# Side-chain swaps in a nanobody against a TusA family protein

The target was a sulfurtransferase TusA family protein from a Clostridia bacterium.

Target sequence: MANYYLDLTGFVCPVPLIRTKEKIKELADGDILSIKTEHPRAVRNIMDWAYHEGYSFDVDDEENGVWFITLRKGQEEPDESR

Starting nanobody, numbered sequentially: QVQLQESGGGSVQAGGSLRLSCVASGSNFTELFSDWYRQAPGKQRELVAGILGRDSTDYGDFVKGRFTISRDNAKNTVYLQMDSLKPEDTAVYYCAAWAKLPGRPWHRYWGHGTQVTVSS

Predicted complex (target, then binder):
């Protein structure tokens, strides 16, 4: 499990969502992507998308108007673990 | 579960004001991100205003300073103050929220909507 970061401050919709979608494709299942953004609209769009995809996510705010969204890609495959 | 109920809609003349309220109720929920959307006949639902976290606000471009979103955490109530209303603001206004119940993922909740009608 690896942690990745994507700083999207300074970007406006739809760029934060597009960049998030592109980055998540590069990750392996179980990897974590942390996204930094300063736009509430971007937070809403990413949450809506992640919810529909079924990814696990959480959202944290910081006092300076910056948001961190933490996404976990996919689920562990249930095949031959023995 | 979380339930959202809008109130404060009605009819006003252009230039008038209305104050919408959205009360959230239900079992224990950890956090609530709150938004107002609207939908006019034949149009897609669009964001009017939102509060995320403590006080991070966002407004649809058409608002242009005419509307103000606010929150009373003690009452679990979100308000939308609408001033300088125009006929094109006529729509059903929906309250929406993101909430997290203990041990559950984030979920999106919607109210039933309240009609706002602005006549010339």
């Amino acid at each position: 499990m690896a942690n990745y970061y994507l700083d999207l401050t300074g970007f406006v919709c739809p760029v934060p969502l597009i960049r998030t979608k592109e980055k998540i494709k590069e990750l392996a299942d179980g990897d974590i992507l942390s996204i930094k953004t300063e736009h509430p609209r971007a937070v809403r769009n990413i949450m809506d998308w992640a919810y529909h995809e079924g990814y696990s996510f959480d959202v944290d705010d910081e006092e300076n108007g910056v948001w961190f969204i933490t996404l976990r890609k996919g689920q562990e495959e249930p095949d031959e673990s023995r | 579960q979380v339930q959202l109920q809008e109130s404060g809609g009605g009819s006003v003349q252009a230039g008038g004001s209305l104050r919408l309220s959205c009360v959230a109720s239900g079992s224990n929920f950890t956090e609530l991100f709150s938004d107002w959307y609207r939908q006019a006949p034949g149009k897609q639902r669009e964001l009017v205003a939102g509060i995320l976290g403590r006080d991070s606000t966002d407004y649809g471009d058409f608002v242009k300073g005419r509307f103000t979103i606010s929150r009373d955490n003690a009452k679990n109530t979100v308000y939308l103050q609408m001033d300088s209303l125009k006929p094109e603001d006529t729509a059903v206004y929906y309250c929406a929220a993101w909430a997290k119940l203990p041990g559950r993922p984030w979920h999106r909740y919607w109210g039933h909507g309240t009609q706002v009608t602005v006549s010339s």

All structures and outcomes here came from a structural model, so they are plausible predictions that no experiment has checked.

## Step 1: G50S

Binder G50, in CDR2, only grazed target R44. With G50S in place, the binder was predicted to match the template (the best design so far, here the starting one). Serine gained a hydrogen bond to R44, apparently worth little, and the template stayed as it was.

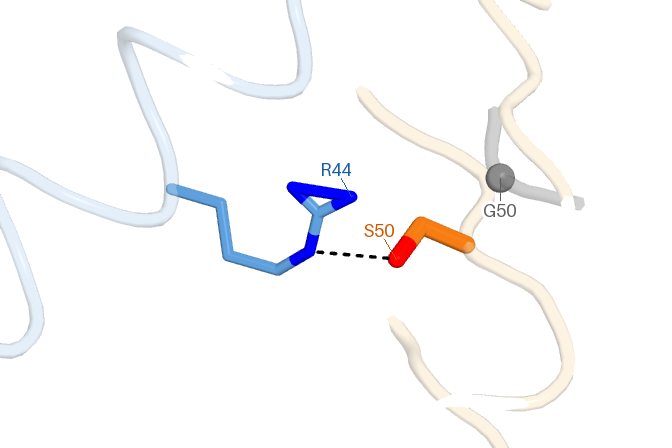
G50S beside target R44, with the old side chain gray, the new one orange and target residues blue. Throughout, dashed lines are the polar contacts of just the one model drawn; the text counts only contacts that most of the models share.

## Step 2: R108K

In CDR3, R108 made only glancing contact with target D48 and Y51. Relative to the template, R108K made the predicted interaction stronger, and it was carried forward. Lysine formed a salt bridge with D48, and binder F33 picked up target P40. The charge was unchanged, so lysine probably just placed it better.

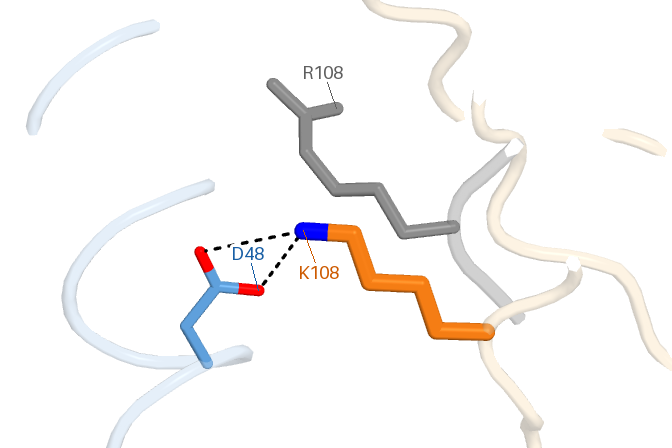
R108K with target D48.

## Step 3: D35G+G50L

Binder D35, in CDR1, formed a salt bridge with target R44, which G50 brushed. Scoring this pair suggested poorer binding, so it was dropped. The model could not place the binder reliably, leaving no contacts to interpret. Lost charge or crowding by leucine could each have been responsible.

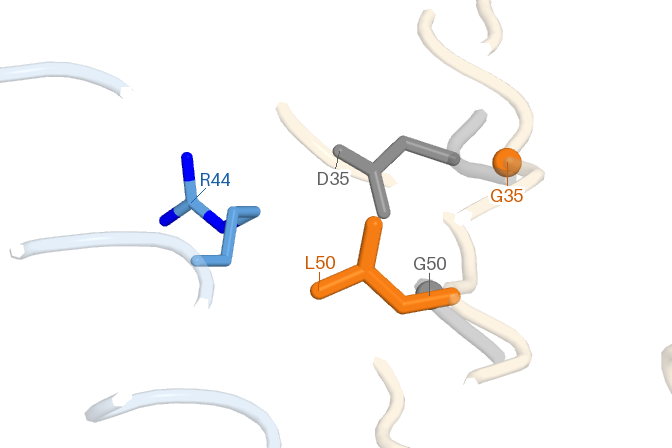
D35G+G50L near target R44.

## Step 4: L32F+H107E

L32 in CDR1 rested on target M47, V59 and W67, while H107 in CDR3 lay against target Y51 and hydrogen-bonded to it. With both swaps, the binder was predicted to equal the template, which stayed. F32 touched only W67, E107 kept just the hydrogen bond, and binder F33 left target P40. The lost packing seemed dispensable, though opposing effects could have cancelled.

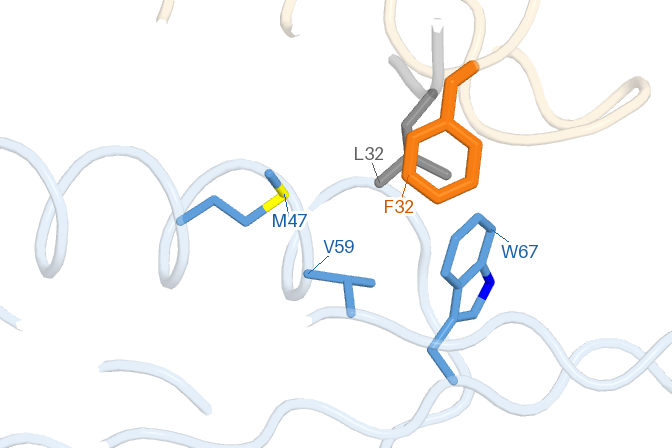
L32F with target M47, V59 and W67.

## Step 5: L32D

This swap put a charge where leucine met target M47, V59 and W67. The modelled interaction was neither stronger nor weaker, and L32 stayed. Aspartate held no lasting contact. Binder F33 lost target P40 and R44, while binder L52 gained R44. Position 32 apparently contributed little despite its hydrophobic neighbours.

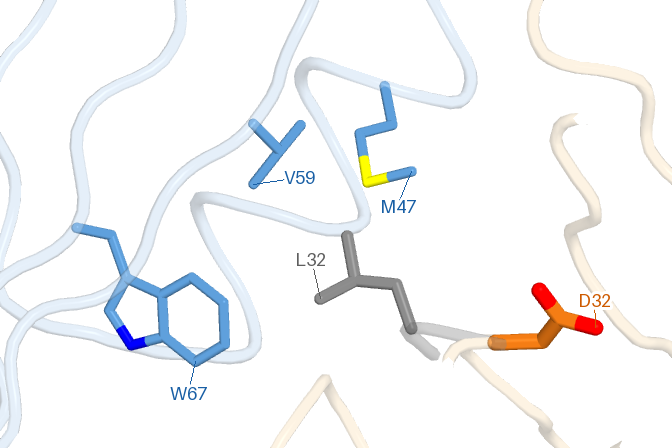
L32D with target M47, V59 and W67.

## Step 6: F33W+G50P

F33 in CDR1 sat against target P40, V43 and R44, and G50 skimmed R44. Scoring pointed to weaker binding, and neither swap was kept. W33 lay on R44, M47 and W67, while P50 still hardly reached R44. Binder L32 lost W67, and binder D58 lost its salt bridge to R44. Either the larger ring or proline's rigid backbone may have disturbed the fit.

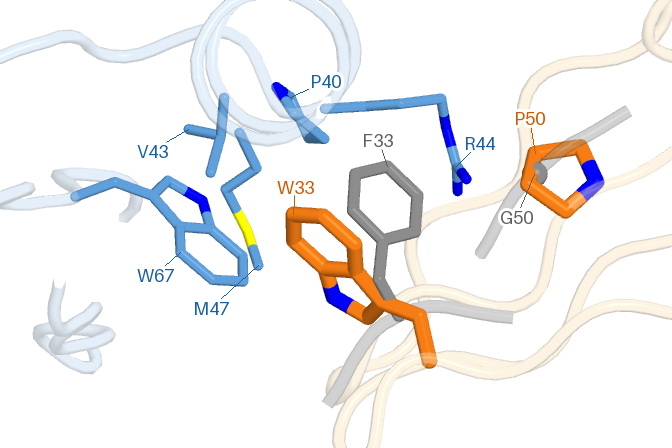
F33W+G50P with target P40, V43, R44, M47 and W67.

## Step 7: D58E+W98L

Binder D58, in CDR2, formed salt bridges with target R41 and R44. W98 in CDR3 covered target M47, D48, Y51 and F57 and hydrogen-bonded to D48. With these swaps, the binder was predicted to underperform the template, so they were discarded.

E58 still touched R41 but paired only with R44. L98 kept just M47 and F57, and binder F33 lost target P40. Both swaps gave up polar contacts, so either could explain the decline.

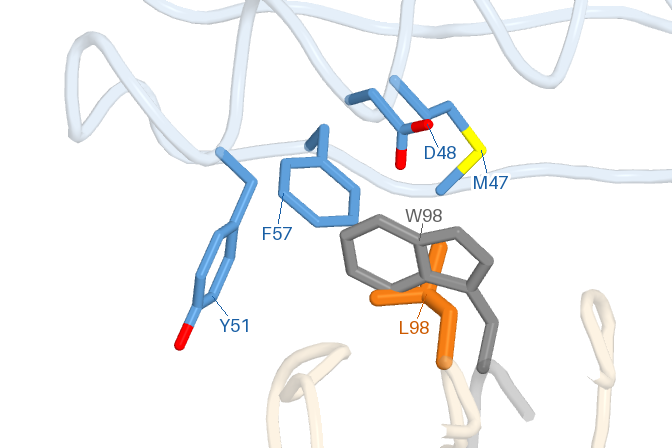
W98L with target M47, D48, Y51 and F57.

## Step 8: W98Y

Here only W98 changed, the ring spanning target M47, D48, Y51 and F57. Relative to the template, W98Y strengthened the predicted interaction, and it was adopted. Tyrosine preserved that packing and the hydrogen bond to D48, and added hydrogen bonding to the backbone of M47 and D48. It likely helped by offering a well-placed hydroxyl without giving up an aromatic face.

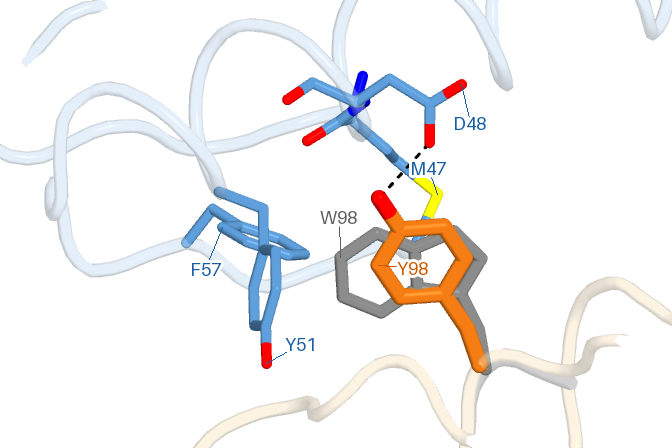
W98Y with target M47, D48, Y51 and F57.

## Step 9: L52I+Y98S

L52 in CDR2 nestled against target P40, V43 and W67, and Y98 occupied the patch from target M47 to F57. Scoring suggested much poorer binding, and the pair was rejected.

I52 traded V43 for R44, while S98 scarcely reached M47 and D48. Binder W106 gained M47 but lost its hydrogen bond to target D58. Removing the ring looked the likelier cause, although neither swap was tested alone.

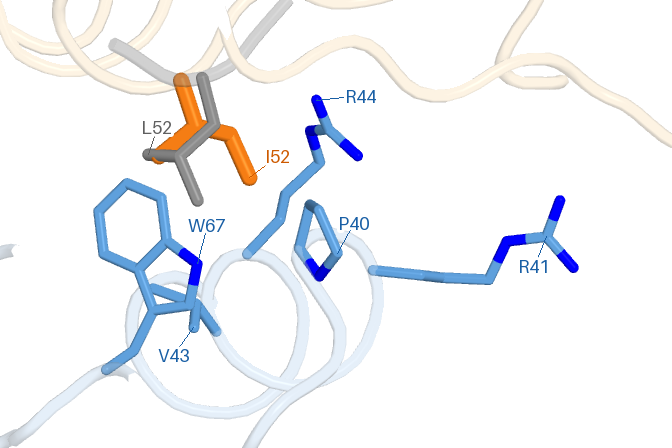
L52I with target P40, R41, V43, R44 and W67.

## Step 10: L52K

Lysine replaced the leucine lying on target P40, V43 and W67. With L52K, the binder fell behind the template in the model, so L52 stayed. K52 kept W67 and formed a salt bridge with target D61, and the binder's own D61 paired with target R41. However, K52 left P40 and V43, and binder S56 also lost P40. The new charge pairs probably could not repay that hydrophobic packing.

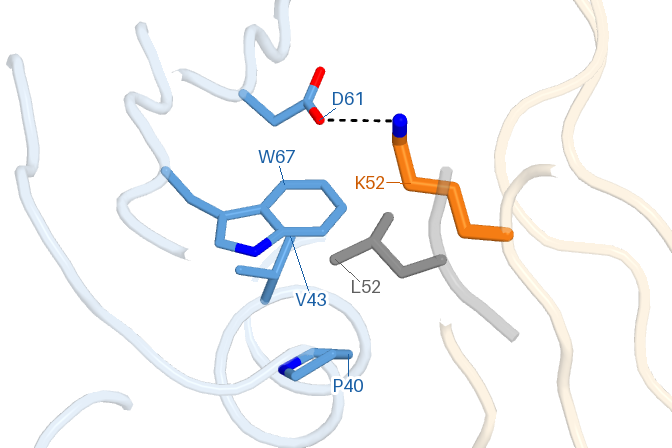
L52K with target P40, V43, D61 and W67.

## Step 11: F33Y

This added a hydroxyl to the ring touching target P40, V43 and R44. Predicted binding was about level with the template, which was retained. Y33 lay on M47, V59 and W67 instead. Binder R54 met target E63, and binder E31 came near the like-charged target D61. Gains and losses may have balanced.

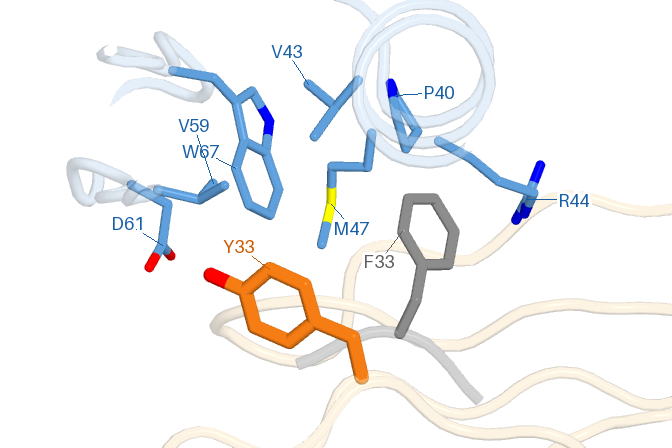
F33Y with target P40, V43, R44, M47, V59, D61 and W67.

## Step 12: D35S

Binder D35 both pressed against target R44 and paired with its charge. Scoring D35S suggested poorer binding, and it was dropped. Serine barely reached the arginine, so the missing salt bridge was the likely cost.

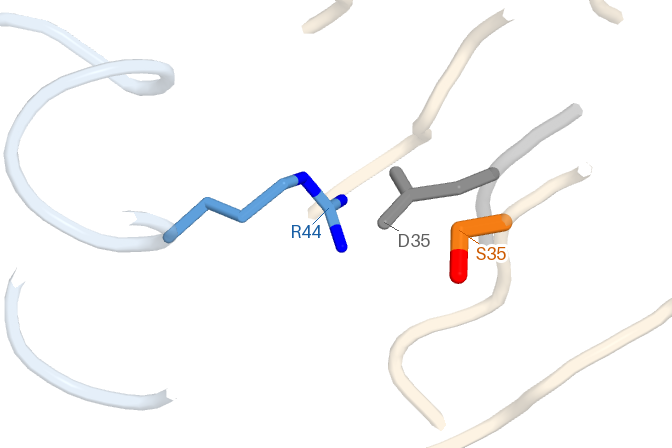
D35S with target R44.

## Step 13: F33L+K100R

F33 contacted target P40, V43 and R44, whereas K100 in CDR3 had no consistent partner. With both swaps, the binder was predicted to outperform the template, and it became the new one. L33 settled on R44 and M47, and R100 formed a salt bridge with target D58. Arginine's reach, leucine's fit or both may have helped, since the two were never separated.

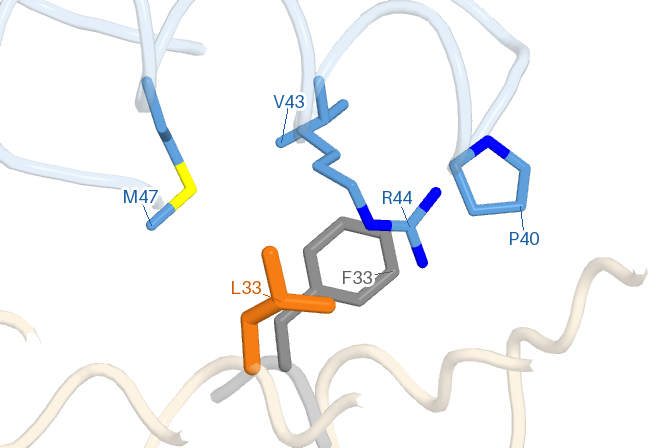
F33L with target P40, V43, R44 and M47.

## Step 14: H107V

H107 packed against target Y51 and hydrogen-bonded to it. Relative to the template, H107V left the computed interaction about the same, and histidine stayed. Valine hardly touched Y51, suggesting that this contact carried little weight, consistent with step 4.

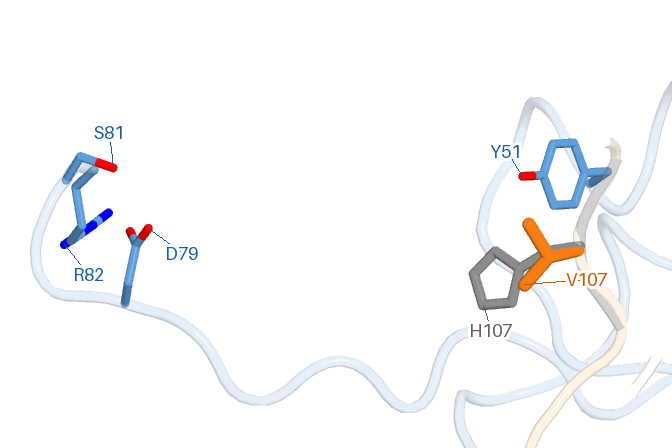
H107V with target Y51, D79, S81 and R82.

## Step 15: L32V

In the current template, L32 touched target M47 and V59. Scoring L32V suggested unchanged binding, and it was not adopted. The shorter valine kept only V59, another sign that this position was tolerant.

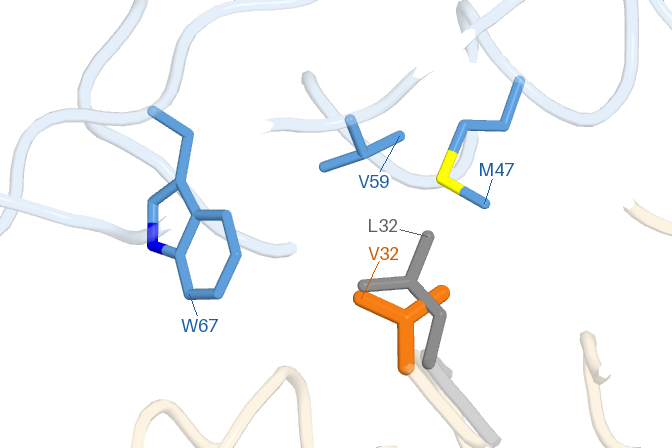
L32V with target M47, V59 and W67.

## Step 16: D35E

This swap lengthened the acid paired with target R44 by one carbon. With D35E, the binder was predicted to trail the template, so D35 stayed. Glutamate kept the packing and salt bridge, but it approached the negative target D48, and binder D58 lost its own bridge to R44. The right charge apparently also needed the right length.

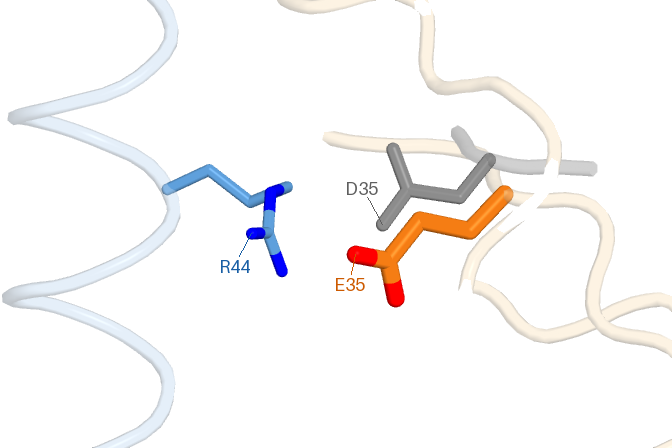
D35E with target R44.

## Step 17: D35I

Here a hydrophobic residue replaced the aspartate bridging to target R44. Relative to the template, D35I weakened the modelled interaction, and it was discarded. Isoleucine made only faint contact with R44 and, like serine, offered no charge to pair with it, which probably explained the loss.

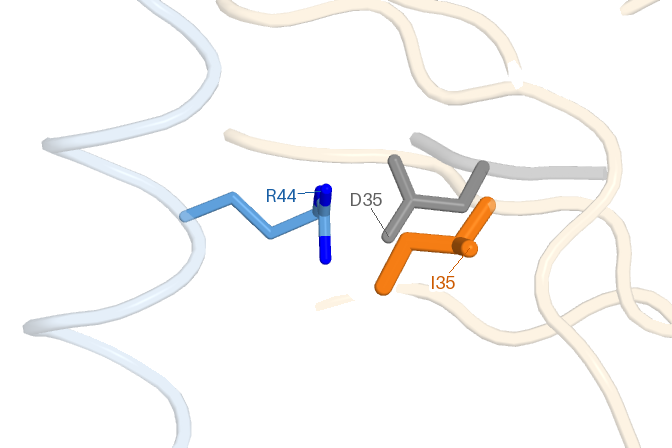
D35I with target R44.

## Step 18: L32M

Flexible methionine replaced the leucine on target M47 and V59. Scoring suggested no real change in binding, and the template stood. M32 touched only V59, so contact with M47 from this position again seemed optional.

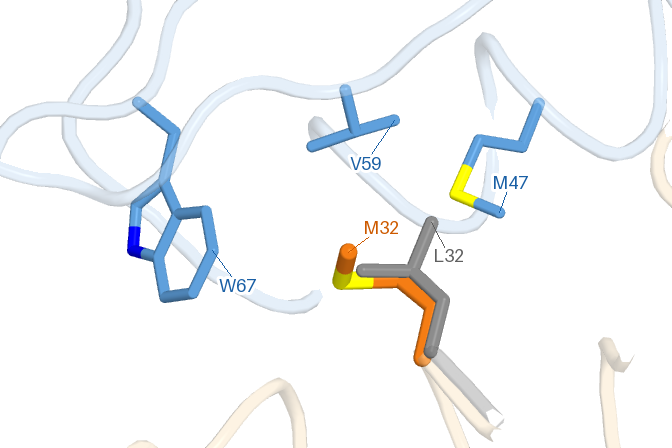
L32M with target M47, V59 and W67.

## Step 19: L32V+L33I

Binder L32 lay on target M47 and V59, and L33 on target R44 and M47. With this pair, the binder was predicted to underperform the template, and it was not kept. V32 touched V59 and W67, while I33 retained leucine's partners, so the contacts gave no clear explanation. Because L32V alone had been neutral, suspicion fell on isoleucine's branching near the backbone, or on the combination.

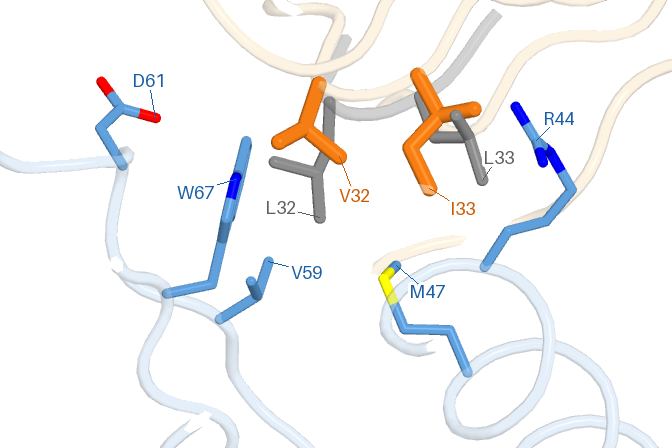
L32V+L33I with target R44, M47, V59, D61 and W67.

## The final design and what the target wanted

The best design was the template from step 13, carrying F33L+W98Y+K100R+R108K. It was predicted to bind far better than the starting nanobody, with moderate confidence in the modelled interface.

Final sequence: QVQLQESGGGSVQAGGSLRLSCVASGSNFTELLSDWYRQAPGKQRELVAGILGRDSTDYGDFVKGRFTISRDNAKNTVYLQMDSLKPEDTAVYYCAAYARLPGRPWHKYWGHGTQVTVSS

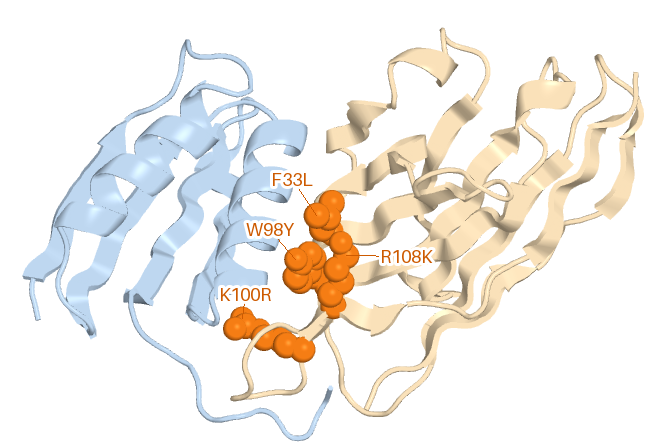
The whole final complex, with the target pale blue, the binder pale orange and side chains that differ from the start as orange spheres.

The predictions favored short acids facing the target's arginines: binder D35 against R44, and binder D58 against R41 and R44. Serine, isoleucine and even glutamate fared worse at 35, while 58 was changed only within a pair. Toward the target's acids they favored positive partners, with binder K108 on D48 and, less certainly, binder R100 on target D58.

At binder 98, the preferred side chain was a hydrogen-bonding aromatic, tyrosine over tryptophan, covering target M47, D48, Y51 and F57. Leucine suited binder 52, against target P40, V43 and W67, and served at 33, against target R44 and M47. Binder 32 and 107 tolerated the swaps tried there without any predicted gain.

The changes to avoid, by these predictions, were removing or lengthening the acid at 35 and putting lysine at 52. On the weaker evidence of paired swaps, so were losing the ring at 98, tryptophan or isoleucine at 33, and leucine or proline at 50.